Designing a minibinder for a fungal DUF6593 protein

The target is a DUF6593 domain-containing protein from Agaricomycetes fungi, and the sequence shown may be just one domain of it.

Target sequence: MSSGNIVLRFQYPPSGSNSDIRTFRVYHVIGDSSDVAELYRFYHPLTGLSSGVTTFQRRNLTTNVWDSAGQIDWTSNSNATVTFGIDDVNIRDLRRAKKSSSKSRRFKAGGSEYKWKIAENNIDLFCVDSRGRTVATWAQSELTLCVVPSAEAILDHLVVTCLLHLWIRQLGRW

Starting binder, 76 residues: GPETPEEAYRRALREYREAFQRAKREAERERRAAGEDPDDDGSDTYRANQDPEVQAAWVRFFQANLALIQWRQQQQ

Modelled complex:
């Protein structure tokens, strides 16, 4: 499927049961907005503590089996270790910045470095590769992550780092 | 009548944009008054995002955005 972007809609629980944006589902929009396939499930237990573990699963589209894809082990509301399969990486290495005034947050995936940036409107986000080409965009008003086909190999990293940025932003920070 | 979810979203977005622009103008004035780099617009954005009013407005906007999307999903 090389002709179109991968459109991922983040879906949160109903507001009456919603408490934490680290619990959500990700739907791949295949055609019209009603033609969707659930691709990820994120779960964070409600304990009242700042520490805790967000687990995430990815659906294998060939077997329709849900695989454990990793976890985010929070030691505070802004510090965590992420596990992608068997590989651990601290959140500071998934959100690297040259200086605090930078609008860029860098991460490595698939042997390359990528940068998330706050868009000019100071609301949306976009991710660029090492050559400055956009590989993903986050549209806040639609809660939608759009990924170019060539970046499908790092999709887990894009979804997780997007979540991390959204989490830190809902704390009022970047 | 009571404010609709879409009206609440638009108000929160407007309030956020206004708070951010006010804080950005203040950051620019402070940078220029201190004799700092006149072309460092990125520093103005960073300082504006540290403003407590901007941070509070962002949180309200984020929550209004989420509420609107959840409300629309319930209408289907």
């Amino acid at each position: 499927m090389s002709s179109g972007n991968i459109v991922l809609r983040f879906q949160y629980p109903p507001s009456g049961s919603n408490s934490d944006i680290r619990t959500f589902r990700v739907y791949h929009v295949i055609g019209d907005s009603s033609d969707v396939a659930e691709l990820y499930r994120f779960y964070h237990p409600l304990t009242g503590l700042s520490s805790g573990v967000t687990t995430f699963q990815r659906r294998n589209l060939t077997t329709n089996v849900w695989d454990s894809a990793g976890q985010i082990d929070w030691t505070s509301n802004s510090n965590a270790t992420v596990t992608f399969g068997i590989d651990d990486v601290n959140i500071r290495d998934l959100r690297r910045a040259k200086k605090s005034s930078s609008k860029s947050r860098r991460f490595k995936a698939g042997g390359s470095e990528y940068k998330w940036k706050i868009a000019e409107n100071n609301i949306d986000l976009f991710c660029v590769d090492s050559r400055g080409r956009t590989v993903a965009t986050w549209a806040q008003s639609e809660l939608t992550l759009c990924v170019v086909p060539s970046a499908e190999a790092i999709l887990d990293h894009l979804v997780v780092t997007c979540l991390l940025h959204l989490w830190i932003r809902q704390l009022g920070r970047w | 009548g009571p404010e609709t979810p879409e009206e609440a979203y638009r108000r929160a977005l407007r309030e956020y944009r206004e708070a951010f622009q006010r804080a950005k103008r203040e950051a620019e004035r402070e940078r220029r008054a201190a004799g700092e780099d006149p072309d460092d617009d990125g520093s103005d954005t960073y300082r504006a995002n540290q403003d407590p009013e901007v941070q509070a407005a962002w949180v309200r906007f984020f929550q209004a955005n989420l509420a609107l999307i959840q409300w629309r999903q319930q209408q289907q």

The site is made mostly of loops and helices. The binder's first helix meets target N122 and I123, and its second reaches target S100 and S101. Its third runs from target G172 and R169 past Q140 to L143 and Y12.

All structures here are modeled, so read every effect on binding as a prediction rather than a measurement. Changes are made in the binder, and each mutant is compared with the working design, the best so far.

1. Would N49→T + I69→Y + Q70→L be a step backward for this binder? Result: Yes, predicted binding worsens sharply. Binder N49 normally hydrogen-bonds to target N122, I69 rests on target L143, and Q70 bonds to the backbone of target P13. Leucine's side chain cannot make that bond, and tyrosine may crowd L143. The mutant has no reliable docked position, so these explanations are inferences.

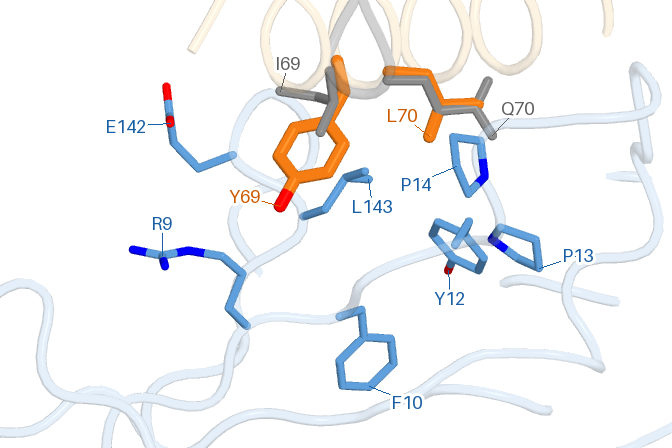
I69→Y and Q70→L near target Y12, P13 and L143, with old side chains gray, new ones orange and target residues blue. Only one of the repeated predictions is pictured each time, with dashes for its possible hydrogen bonds; only those that persist from model to model count as bonds in the text.

2. What is the expected outcome of Y9→N + F62→I + Q74→R? Result: Binding is likely much impaired. The model cannot place this mutant with confidence. Binder Y9 and Q74 only graze the target, whereas F62, on the third helix, lies against target I21, Q140 and Q170. A smaller, branched isoleucine may fail to fill that space.

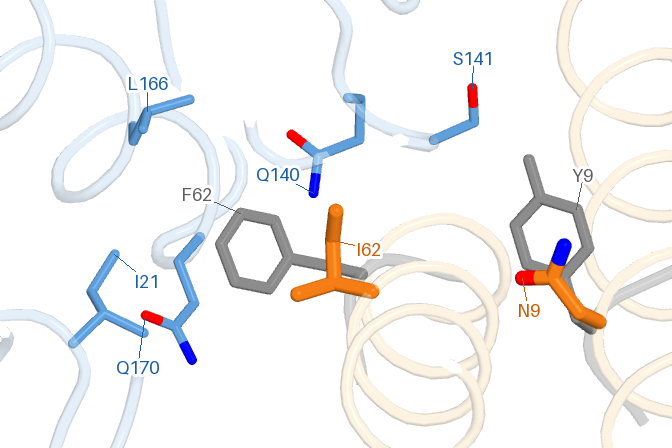
F62→I and Y9→N with target I21, Q140, S141, L166 and Q170.

3. Is Y16→E + Y46→H + V59→E predicted to improve on the working design? Result: No, it is a long step backward. Binder Y16 ordinarily hydrogen-bonds to target N122 and covers I123, Y46 leans on target S100 and S101, and V59 skims target Q170 and G172. No convincing complex emerges. Shielding new negative charges from water could be costly, but the changes cannot be judged separately.

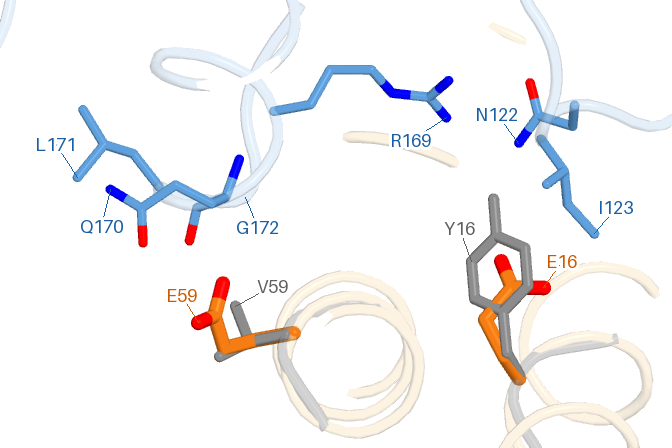
Y16→E and V59→E laid onto the earlier pose, near target N122, I123 and Q170.

4. Does predicted binding rise after Y16→F + F61→K + L66→W? Result: No, it falls steeply. Phenylalanine lacks the hydroxyl that binder Y16 offers target N122. On the third helix, lysine puts a charge where F61 meets target I123 and Q140, and tryptophan adds bulk where L66 meets target Y12. Any of these could explain why the mutant's placement becomes uncertain.

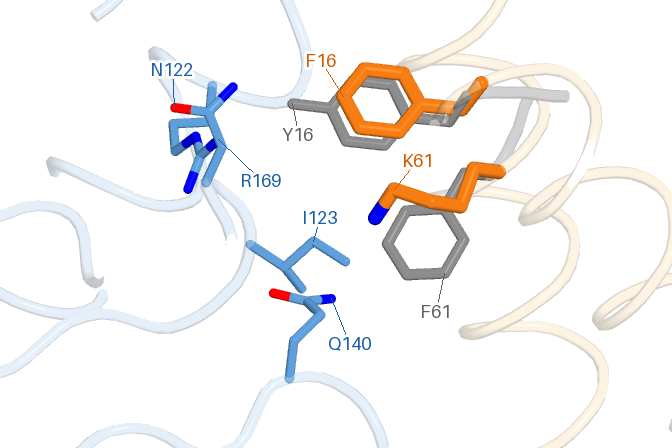
Y16→F and F61→K laid onto the earlier pose, near target N122, I123 and Q140.

5. True or false: would D40→E + Y46→G boost affinity? Result: True, predicted affinity goes up. Binder position 40, in a loop, makes no lasting target contact before or after. Position 46 gives up its packing against target S100 and S101 and now only brushes S101. The contacts do not explain the gain, though the tyrosine may be an awkward fit beside this loop. Both changes enter the working design.

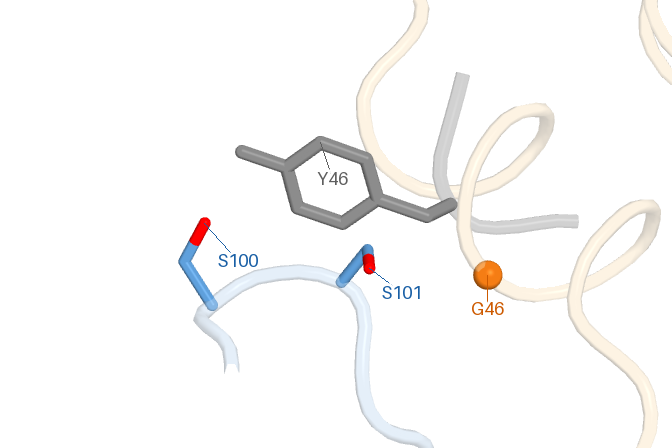
Y46→G beside target S100 and S101.

6. Does Y16→N + R17→L + P38→S make this a weaker binder? Result: Yes, it is predicted to be much weaker. Binder N16 loses the tyrosine's hold on target N122 and I123, while neighboring L17 settles against I123. Loop position 38 stays clear of the target. The binder also shifts, and its N49 no longer bonds to target N122. The new leucine contact apparently cannot offset this rearrangement.

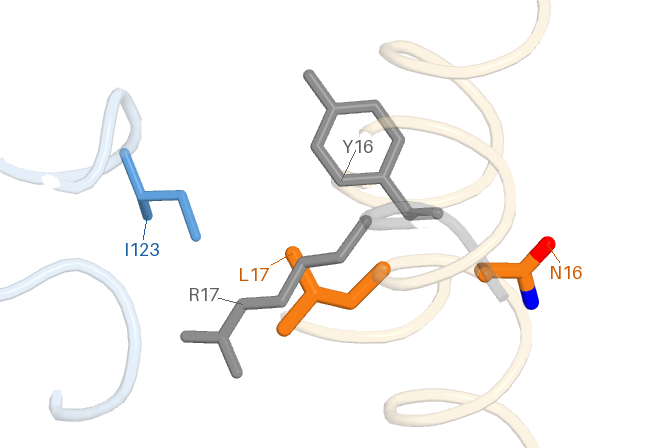
Y16→N and R17→L near target I123, with the two binders superimposed.

7. Would G46→V + Q55→S + L66→I set the binder back? Result: No, it is a predicted step forward. Where glycine scarcely reaches target S101, binder V46 nestles against target S101, K103 and W174. Binder S55 keeps the hydrogen bond to the target G172 backbone with less packing, and I66 stays on target Y12.

Elsewhere, binder D41 forms a backbone-to-backbone hydrogen bond with target K103, binder S43 meets target S101, and binder W58 gains target Q170, although binder F62 leaves target Q140. A compact nonpolar group at 46 plausibly seats this end better, but its contribution is not isolated. All three changes are carried forward.

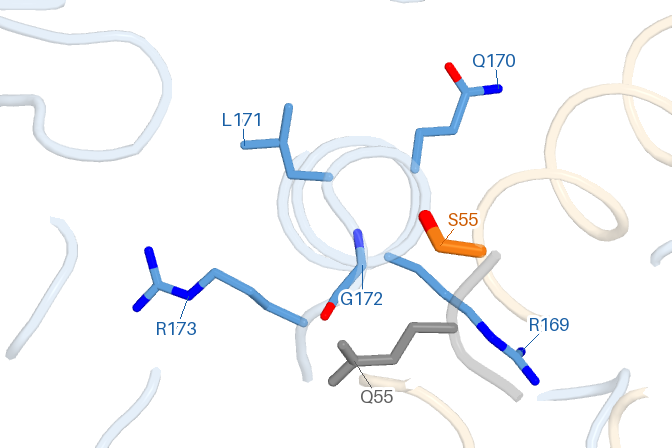
Q55→S beside target R169, Q170, G172 and R173.

8. What binding outcome is expected from Q70→W + Q73→N? Result: It is likely comparable to the working design. Binder W70 still touches target P14 but gives up glutamine's hydrogen bonds to the target Y12 and P13 backbone. Position 73 remains marginal, and binder S55 loses its bond to target G172. The broad ring against proline may compensate, or these bonds may add little. The working design stays.

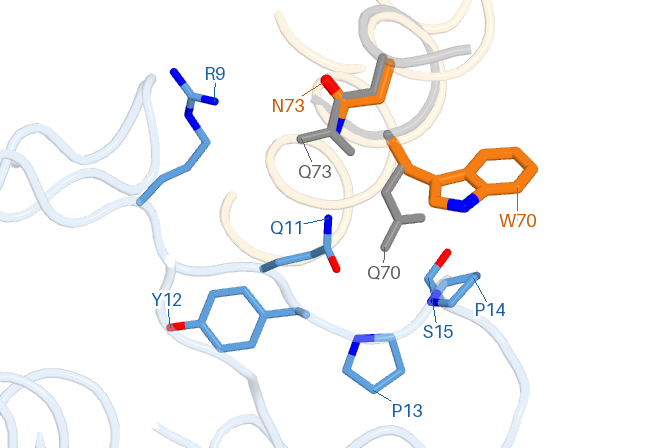
Q70→W and Q73→N near target R9, Q11, Y12, P13 and P14.

9. Can you tell whether Y16→K + Q70→R is a predicted improvement? Result: No, it is a step backward. Binder K16 keeps a hydrogen bond to the target N122 backbone but loses the tyrosine's packing on target I123 and its bond to R169. Binder R70 bonds to the target Y12 backbone and lies against P13 and P14, losing the P13 bond. Placing a positive lysine near target R169 may contribute to the decline.

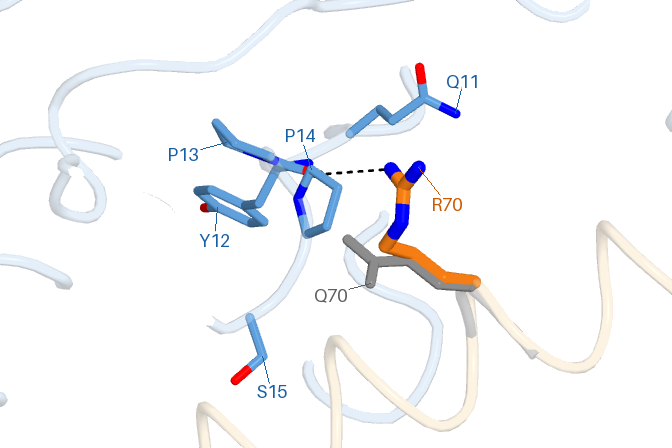
Q70→R beside target Y12, P13 and P14.

10. Does computed binding rise with L13→M + F62→R + Q63→A? Result: No, it drops a long way. The model finds no dependable binding arrangement. Binder L13 and Q63 sit at the fringe of the interface, but F62 is now surrounded by target Y12, I21, L166 and Q170. This largely nonpolar patch probably suits a charged arginine poorly.

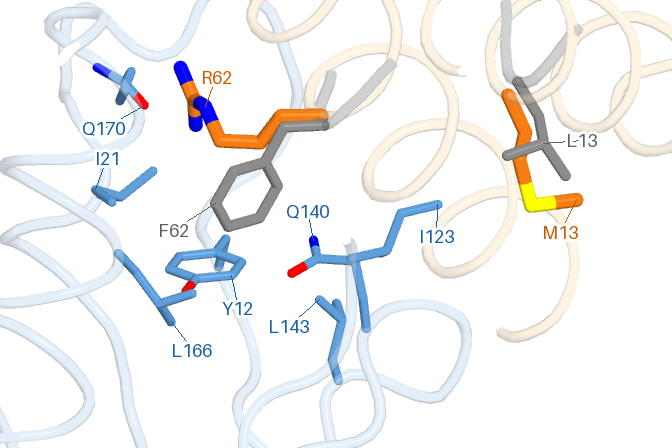
F62→R and L13→M with target Y12, I21, I123, L166 and Q170.

11. True or false: would N49→R + I69→P + R72→L raise affinity? Result: False; predicted affinity goes far down. Proline replaces the binder's contact with target L143 and, lacking a backbone NH, may kink the third helix. Arginine at 49 brings positive charge toward target R169 and R173, which the asparagine only skirts. Binder R72 has no regular target partner. With the mutant's docking unresolved, the cause remains open.

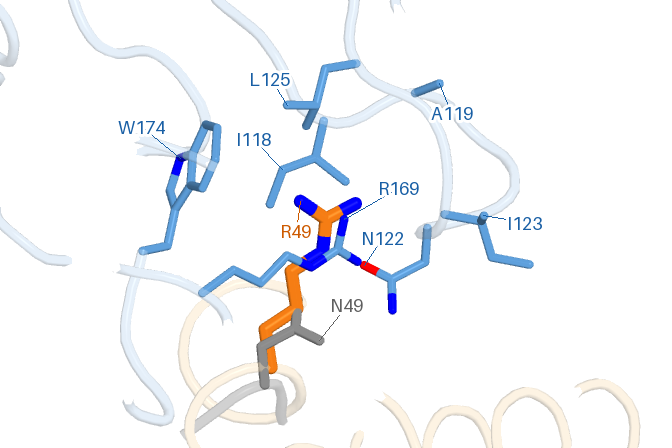
N49→R laid onto the earlier pose, near target I118, N122, R169 and W174.

12. Does Y16→T + Q73→A weaken the binder? Result: Yes, it is predicted to be weaker. Binder T16 falls short of target N122, I123 and R169, and A73 loses a faint contact with target R9 and Q11. Binder N49 gains a hydrogen bond to target R169, but binder V46 slips off target S101. The contacts lost around position 16 may matter here, with nothing new covering target I123.

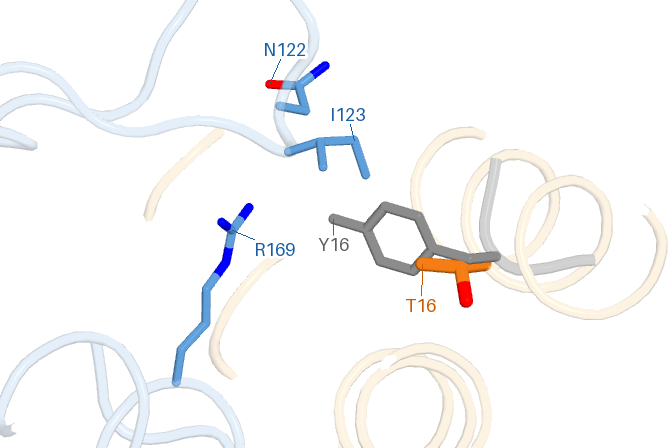
Y16→T near target N122, I123 and R169.

13. Would Y16→N + Q21→E + S43→G be a step backward? Result: No, the prediction is more like standing still. Binder N16 again loses the tyrosine's contacts, and position 21 remains off the interface. However, binder G43 makes a backbone-to-backbone hydrogen bond with target S101, and binder L13 now covers target I123. These gains may balance the losses, which also include binder V46 on target S101 and binder S55 bonding to target G172. Y16 thus appears replaceable in some settings, though the working design is unchanged.

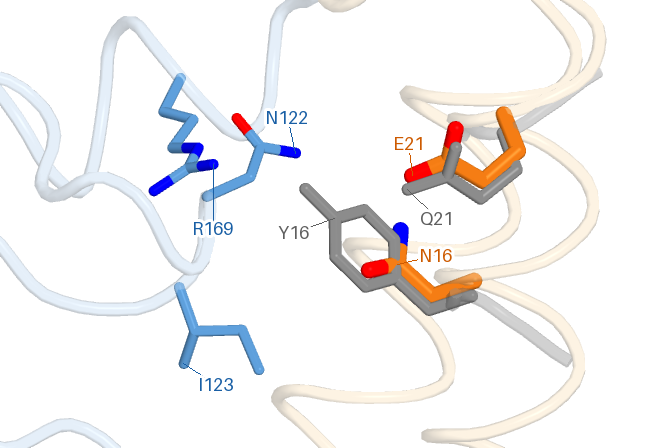
Y16→N and Q21→E with target N122, I123 and R169.

14. What outcome should you expect from F61→I + I66→L + Q76→A? Result: Binding is likely far poorer. No trustworthy docked structure is obtained. Leucine at binder position 66 already sits comfortably on target Y12 in the starting design, and terminal Q76 hardly reaches target S34. Suspicion therefore falls on position 61, where isoleucine may not span target I123 and Q140 as the flat phenylalanine ring does.

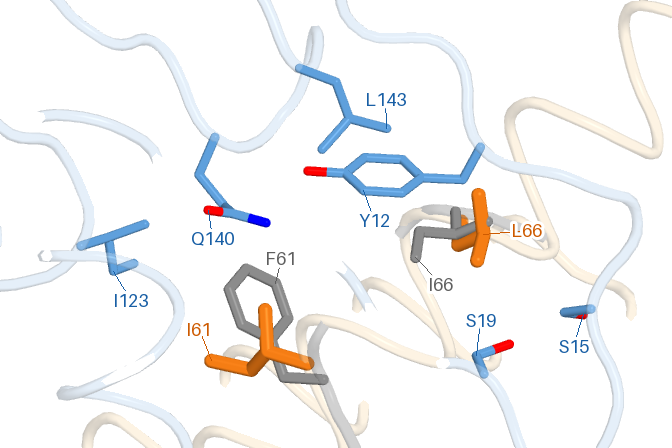
I66→L and F61→I with target Y12, I123, Q140 and L143.

15. Is Q70→Y + R72→K + Q73→Y predicted to beat the working design? Result: No, the two are roughly equal. Binder Y70 stays against target P14 without glutamine's bonds to the target backbone. Binder Y73 makes fuller contact with target R9 and Q11, while position 72 still has no steady partner. Added packing may offset the lost hydrogen bonds, and the working design is retained.

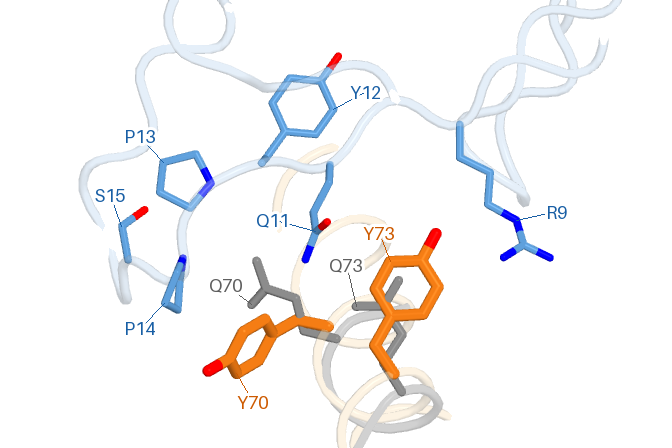
Q70→Y and Q73→Y near target R9, Q11, Y12, P13 and P14.

The best design overall is mutant 7, which differs from the start by D40→E + Y46→V + Q55→S + L66→I. It is predicted to bind far better than the start, with a confidently modeled interface.

Final binder: GPETPEEAYRRALREYREAFQRAKREAERERRAAGEDPDEDGSDTVRANQDPEVSAAWVRFFQANIALIQWRQQQQ

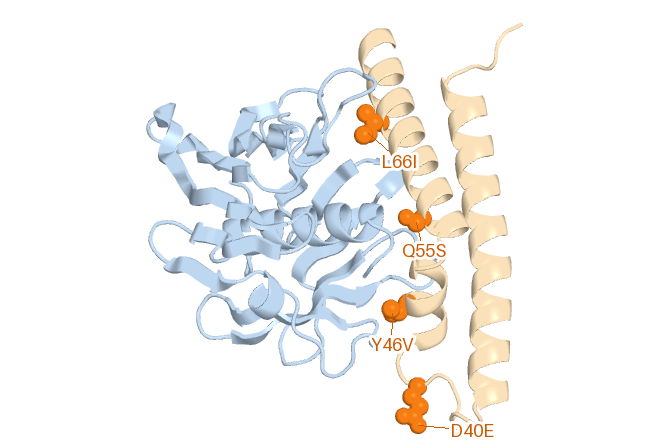
The final complex, with the target pale blue, the binder pale orange and side chains that differ from the start as orange spheres.

The predictions favor an aromatic core on the binder's third helix: W58 against target I123, Q140, R169 and Q170, F61 against target I123 and Q140, and F62 against target Y12, I21, L166 and Q170. Beside it, they favor aliphatic side chains at 66 and 69 for target Y12 and L143. Binder S55 and N65 supply hydrogen bonds, to target G172 and to target Q140 and S141 respectively, though neither W58 nor N65 is ever varied.

On the second helix, the predictions favor a compact valine at 46 for target S101, K103 and W174, with the preceding loop bonding to the target backbone. Tyrosine is the safest choice at binder position 16, since its one tolerated replacement comes with new contacts elsewhere. Binder positions 70 and 73 accept aromatic rings without a clear gain.

The changes to avoid are charged or smaller branched side chains at binder positions 61 and 62, proline or tyrosine at 69, and probably positive charge near target R169. Each appears only alongside other changes, so these cautions remain inferences from the models.